# Sequence edits in a minibinder directed at a DUF1569 domain-containing protein

The target was a DUF1569 domain-containing protein from *Flammeovirga*.

Target sequence: MLLETEIQKLENLLHSEHFEQVNTSISARGVDWHVEHSLKAINLMIEGLIQSNPELYSPSFNLGWRVVKFLNKIPRGKAKAPKYSDNTNEVIMANVQAELEKTKKLVLQVDNLPENAFIKHFAFGHLNVKATKKLMYIHTNHHIKIIEDILK

Starting binder sequence: QEEEELTPIDLYIIAYALARDNGDEELTEYVLDKAYDYADQQGEEEAEELKKQLEEAVAAFDYFEANQ

Predicted structure:
């Protein structure tokens, strides 16, 4: 439910007159990049859940995930020069639209997965369906907050 | 695994994340140093595992910051 609200916000932004807006004092990337990045992250996580073998789910202690989960956010930092501000990939609208349509289809499958379907997150280890849904929300909300700052 | 209680190392890294979010470099360095001191006070094997977890958590936060 919370994730679905964030996906709706991404769709609204995709169709917004502000979709290509940038503000380099906030982010090296524009609204369009953050929308595309969020959709790609959701889609990769759901595809990972679908492809997993739930019998291999083996969670372990992960300090970073425990902290992110408790805070319900990813730390953003403040007033720092981006290390990679010079290397911005061009966002193509048709690709973002295709990614959104893929997201809409994949989201419908999540609640039908075995509870111990999981992703192997590079930073957080094994995350089952419940944990992955929370991360998808946290990560998408993180980028929506950046977008909101871009548009202020 | 979402029901586990917070530990002292969790609290140090929560404080680190909040200080980092606020842009307070002096506080972030102070709190991270204290987290490593806490890890050094544990048994030898636990200290090594905690330090690995500290490094990985910081690296995860660095990764997300670089992708803003």
């Amino acid at each position: 439910m919370l994730l679905e609200t964030e996906i709706q916000k991404l769709e609204n932004l995709l169709h917004s007159e502000h979709f290509e807006q940038v503000n380099t004092s906030i982010s090296a990337r524009g609204v369009d990049w953050h929308v595309e990045h969020s959709l790609k992250a959701i889609n990769l996580m759901i595809e990972g859940l679908i492809q997993s073998n739930p019998e291999l789910y083996s969670p372990s202690f992960n300090l970073g995930w425990r902290v992110v989960k408790f805070l319900n956010k990813i730390p953003r930092g403040k007033a720092k020069a981006p290390k990679y501000s010079d290397n911005t990939n061009e966002v193509i609208m048709a690709n973002v639209q295709a990614e959104l349509e893929k997201t809409k289809k994949l989201v419908l499958q999540v609640d039908n997965l075995p509870e111990n379907a999981f992703i192997k997150h590079f930073a957080f280890g094994h995350l089952n369906v419940k944990a992955t849904k929370k991360l998808m929300y946290i990560h998408t909300n993180h980028h929506i907050k950046i977008i909101e700052d871009i548009l202020k | 695994q979402e029901e586990e209680e917070l530990t002292p190392i969790d609290l140090y890294i929560i404080a680190y994340a909040l200080a980092r979010d606020n842009g307070d470099e002096e506080l972030t360095e102070y709190v991270l140093d204290k987290a490593y001191d806490y890890a050094d006070q544990q048994g030898e094997e636990e200290a090594e595992e905690l330090k690995k977890q500290l490094e990985e958590a910081v690296a995860a936060f660095d990764y997300f910051e670089a992708n803003q």

Every structure and binding outcome described here was predicted by computation, and none was measured.

## Round 1

Together, E4Q, L18D and Y63L sharply reduced predicted binding, and no reliable complex was modelled. In the parent sequence, E4 in the N-terminal loop formed a salt bridge with target R66, L18 in helix 1 lay against target L71, and Y63 in helix 3 met target F122. Losing a charge pair or placing aspartate beside leucine could each be costly, but the effects could not be separated.

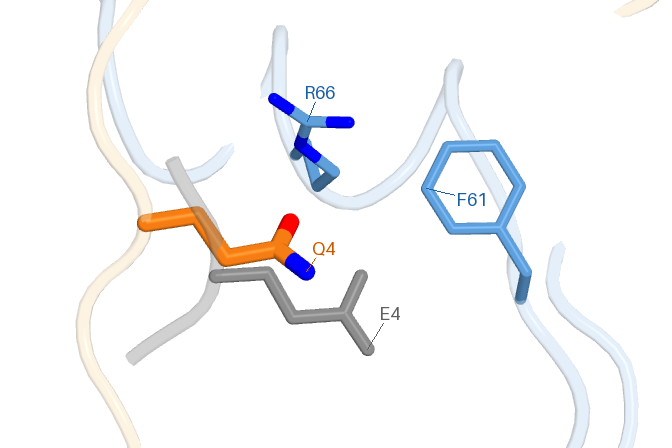
The E4Q site with target F61 and R66, showing the old side chain in gray, the new one in orange and target residues in blue. Each close-up shows one of several predicted models, with close polar atoms joined by dashes; a bond that most other predictions lack is treated as absent in the text.

## Round 2

With E2M, E4D and Q53F, predicted affinity decreased steeply, and the binder's placement was uncertain. The edits removed the charge pairing E2 with target K130, shortened the acid reaching target R66, and replaced a helix 3 glutamine that touched target F61 and L63 and hydrogen-bonded to the latter's backbone. No single edit could be blamed.

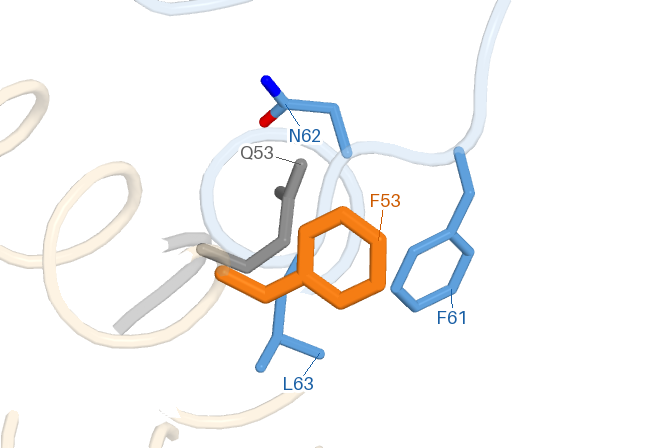
Q53F shown with target F61, N62 and L63.

## Round 3

E2R alone scored far below the parent sequence. The glutamate had rested against target K130 in a salt bridge, whereas the arginine found no lasting partner and the binder adopted a different pose. Turning an attraction to lysine into a repulsion probably disfavored the original arrangement.

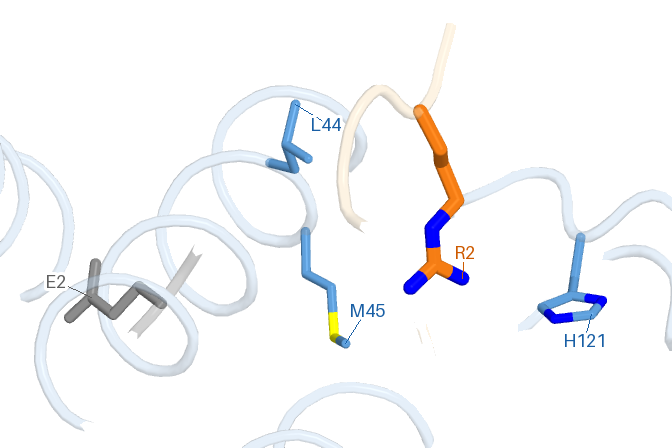
E2R with target L44, M45 and H121, the old binder laid onto the new pose.

## Round 4

The combination of E5R, Y63M and Q68E left predicted binding essentially unchanged and was not retained. R5 preserved the loop's hydrogen bond to target R66, which used the binder's backbone, and M63 still met target F122. At the C-terminus, Q68 had bonded to the backbone of target R76 and touched I146; E68 instead bonded through its own backbone to target H37 and H143. These positions appeared tolerant, although opposing effects may have cancelled.

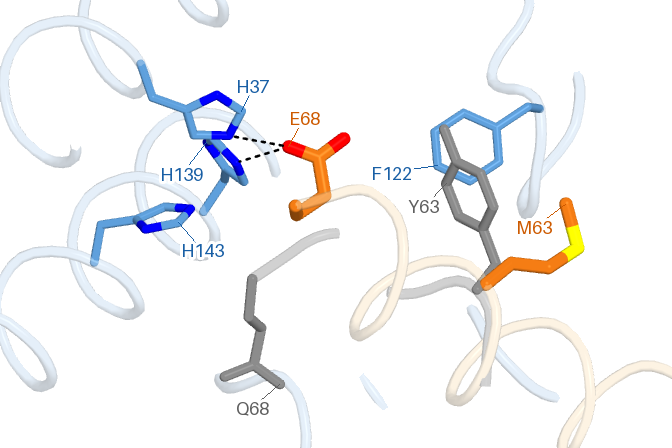
Q68E and Y63M with target H37, F122, H139 and H143, the old binder laid onto the new pose.

## Round 5

Y63W made little difference to predicted affinity, so the starting design remained the parent sequence. The larger ring kept target F122 and reached H121. Binder F64 and Q68 gained contacts with target H121 and H139, respectively, while binder Q53 lost its hydrogen bond. The additional contacts brought no net advantage.

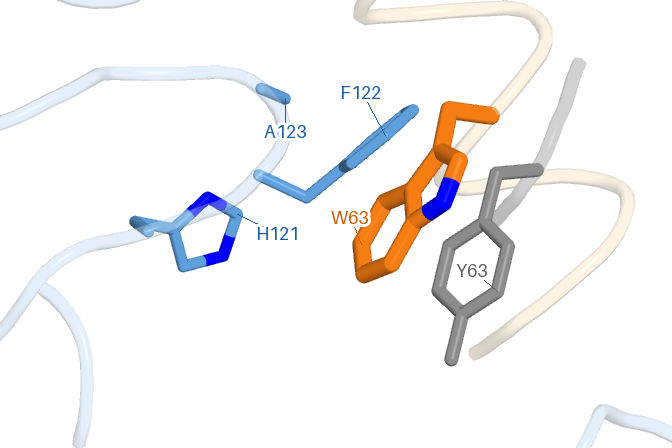
Y63W beside target H121, F122 and A123.

## Round 6

The modelled interaction became much weaker with D21N, A57R and Q68M, which gave no dependable pose. D21 in helix 1 had paired with target K73, lain against P75 and hydrogen-bonded to the R76 backbone; asparagine could not supply its charge. A57R put a long cation where a helix 3 methyl group had met target L63, and Q68M removed the terminal side-chain amide. Their individual costs were unresolved.

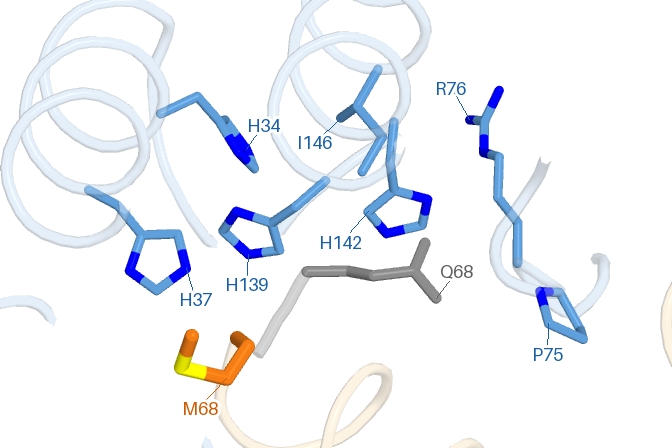
Q68M with target H34, H37, P75, R76, H139, H142 and I146, the variant laid onto the earlier design's pose.

## Round 7

Y63S was expected to hurt binding severely. Serine still touched target F122, and binder Q53 lost its hydrogen bond, as it had in the neutral rounds, so the contacts alone did not explain the decline. Since tryptophan and methionine had been tolerated, a small polar side chain probably covered too little of the target's phenyl ring.

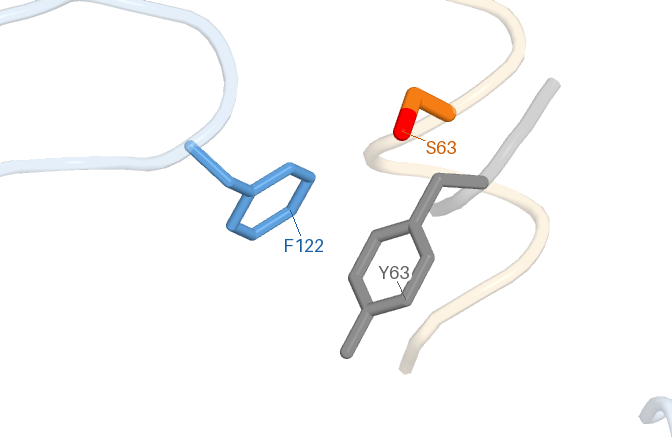
Y63S next to target F122.

## Round 8

Predicted binding fell heavily after E4V, L54P and F61W, leaving no credible complex. Valine could not maintain the salt bridge to target R66. Proline replaced a leucine that contacted target L63 and may have distorted helix 3, while tryptophan enlarged a ring fitted against target V67 and P75. Any of these could have contributed.

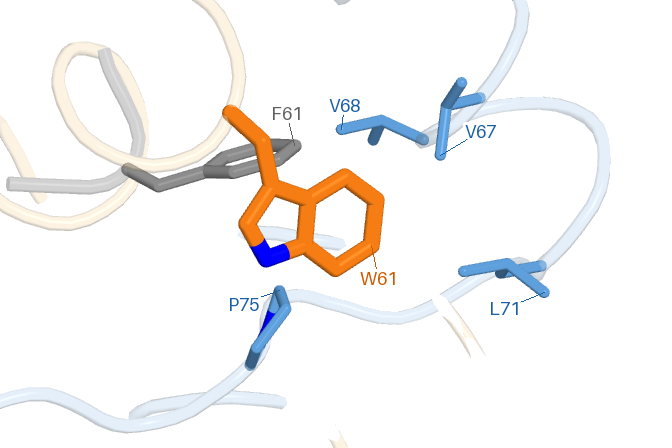
F61W among target V67, V68, L71 and P75.

## Round 9

Q68M alone increased predicted affinity, and this variant became the parent sequence. The terminal residue left target R76 and I146, lay against H121 and H139, and formed backbone hydrogen bonds to H37 and H143. Binder R20 also met target P75 and K78, despite the like charge of the latter.

E68 had made the same backbone bonds in round 4 without a net gain, so methionine's flexible nonpolar chain against the histidine rings was a plausible source of the benefit. The result also pointed to D21N, A57R or both as the liability in round 6.

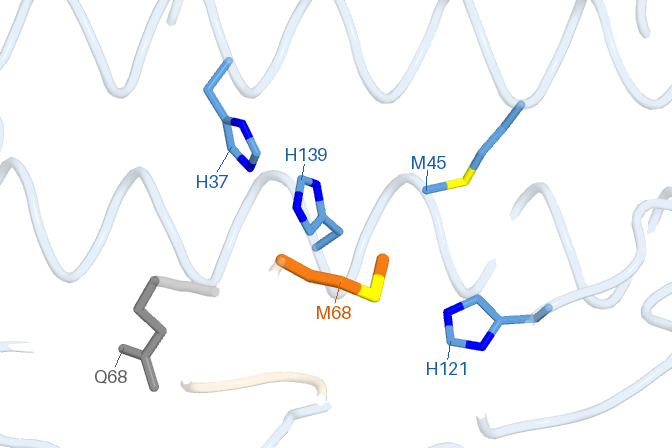
Q68M with target H37, M45, H121 and H139, the old binder laid onto the new pose.

## Round 10

Added to the M68 parent sequence, Y63W reduced predicted binding and was dropped. Tryptophan again contacted target H121 and F122, but binder R20 left target K78 and binder F61 left target G64. An edit that had been neutral was now unfavorable, perhaps because W63 and M68 competed for space near target H121.

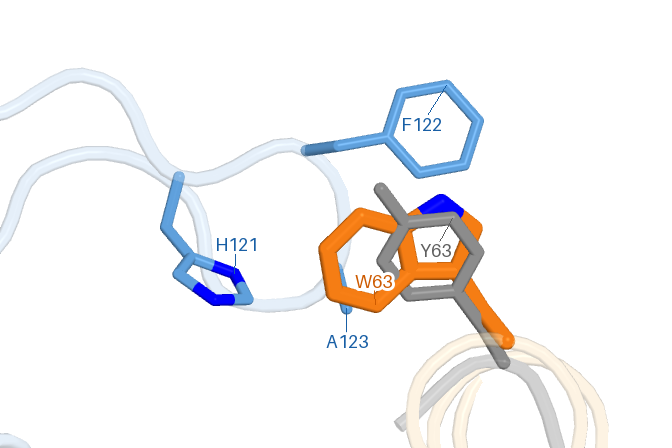
Y63W in the M68 background, with target H121, F122 and A123.

## Round 11

D21E produced a large decrease in predicted affinity. Glutamate kept the salt bridge to target K73 but lost both the contact with P75 and the hydrogen bond to the R76 backbone. Binder R20 also withdrew from this loop. Charge alone thus seemed insufficient, with aspartate's shorter reach better matched to the loop's geometry.

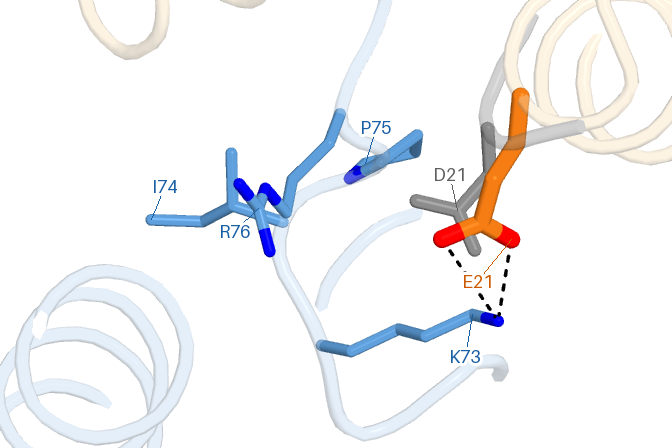
D21E beside target K73, I74, P75 and R76.

## Round 12

The A57L variant scored well below the parent sequence. Leucine retained target L63 and added G64, and binder Q53 and L54 gained contacts nearby. In helix 1, however, I14 lost target V67, and A17 and R20 lost target P75. The extra bulk on helix 3 probably acted as a wedge, lifting helix 1 from the surface.

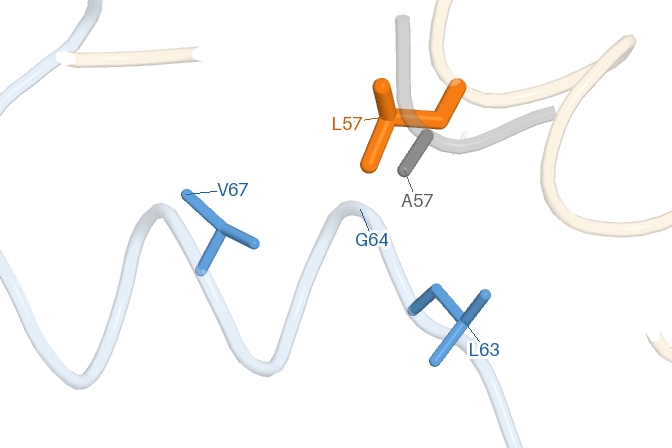
A57L against target L63, G64 and V67.

## Round 13

When L6F, A57L and Y63W were combined, the modelled interaction was far weaker. F6 in the N-terminal loop met target F70 as leucine had, and W63 kept target F122, but L57 exchanged target L63 for G64. Binder I14 and A17 lost the same partners as in round 12. A57L was therefore the likeliest cause, and L6F could not be judged separately.

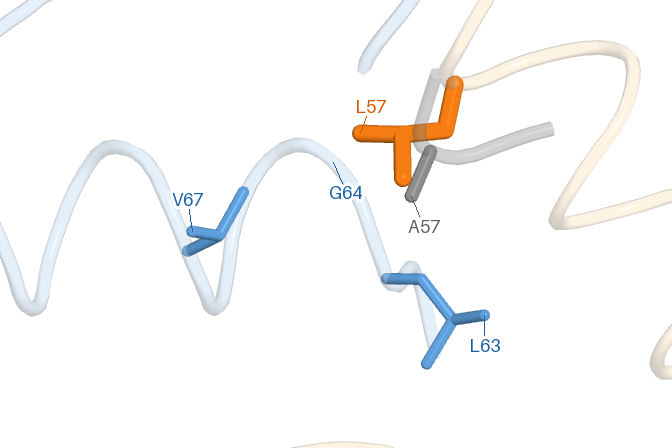
A57L in the triple variant, with target L63, G64 and V67.

## Round 14

Predicted binding was greatly reduced by D10V. This helix 1 position traded its salt bridge with target R66 for a nonpolar contact with target L63, and binder D21 slipped off target P75. The new contact apparently could not replace the charge pair, and valine's low helix propensity may have added to the cost.

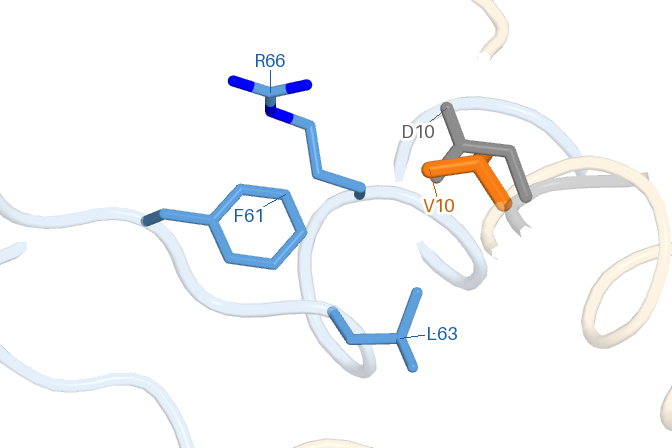
D10V with target F61, L63 and R66.

## Round 15

Q53D, Y63W and F64L, all in helix 3, together improved predicted binding and were carried forward. D53 kept target F61 but no longer touched L63, and W63 spanned target H121 and F122. L64 retained target I74 and F124 while giving up phenylalanine's contacts with H139 and H142.

Because Y63W alone had been unfavorable in this parent sequence, the gain seemed to require at least one of its companions. The smaller L64 may have made room for W63 and M68, but no variant isolated that effect.

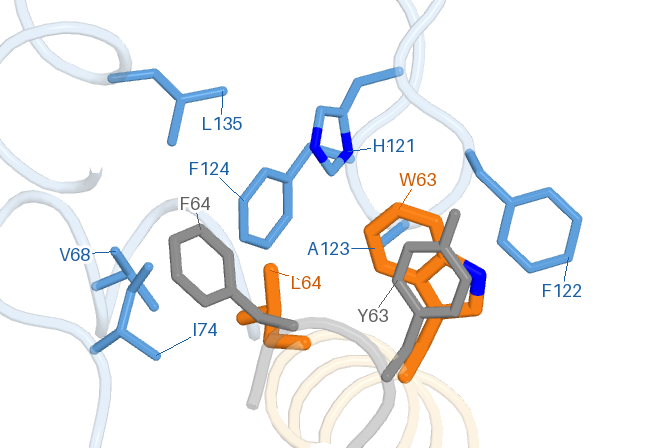
F64L and Y63W with target V68, I74, H121, F122, A123, F124 and L135.

## Round 16

Y38V, L50A and A57L lowered predicted affinity drastically, and no trustworthy pose emerged. Neither Y38 in helix 2 nor L50 in helix 3 had consistently touched the target, though shrinking them might have loosened the binder's fold. A57L again enlarged the residue facing target L63, an edit already costly on its own.

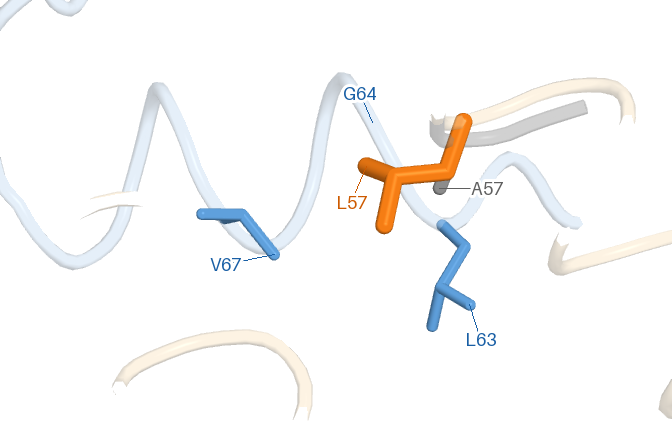
A57L at its site by target L63, G64 and V67.

## The final design and the target's preferences

The round 15 design, carrying Q53D, Y63W, F64L and Q68M, was the best overall. It scored above the starting design, and its interface was modelled with confidence.

Final binder sequence: QEEEELTPIDLYIIAYALARDNGDEELTEYVLDKAYDYADQQGEEEAEELKKDLEEAVAAFDWLEANM

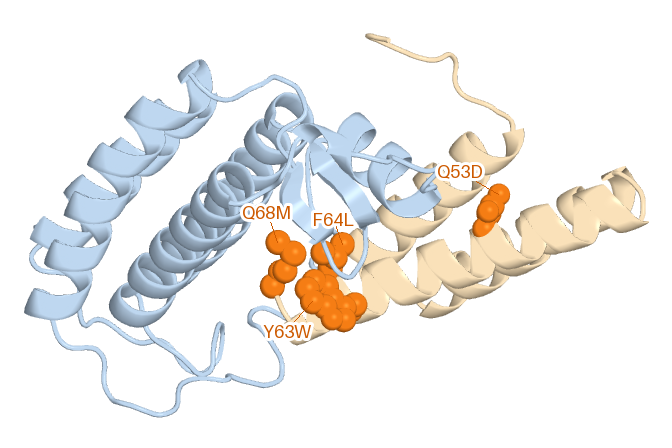
The final complex, with the target in pale blue, the binder in pale orange and side chains that differ from the start as orange spheres.

The predictions favored acidic binder residues opposite the target's basic ones: E2 at K130, D10 at R66, and specifically the short D21 at K73 and the adjoining loop. Binder E4 also paired with target R66, but was never edited alone.

The modelled nonpolar core placed binder L6, I9, I13, I14, L18, A57 and F61 over target L63, V67, V68, F70, L71 and P75. Most of these binder positions were not tested individually, but position 57 clearly favored alanine over bulk.

At the binder's C-terminus, the predictions favored a large, mostly nonpolar residue at 63 against target F122, a hydrophobe at 64 against I74 and F124, and methionine at 68, which finally lay against target I74 and H139. Tryptophan at 63 featured in a gain only alongside D53 and L64. The edits expected to hurt most on their own were reversing the charge at 2, removing it at 10, lengthening the acid at 21, enlarging 57 and reducing 63 to serine.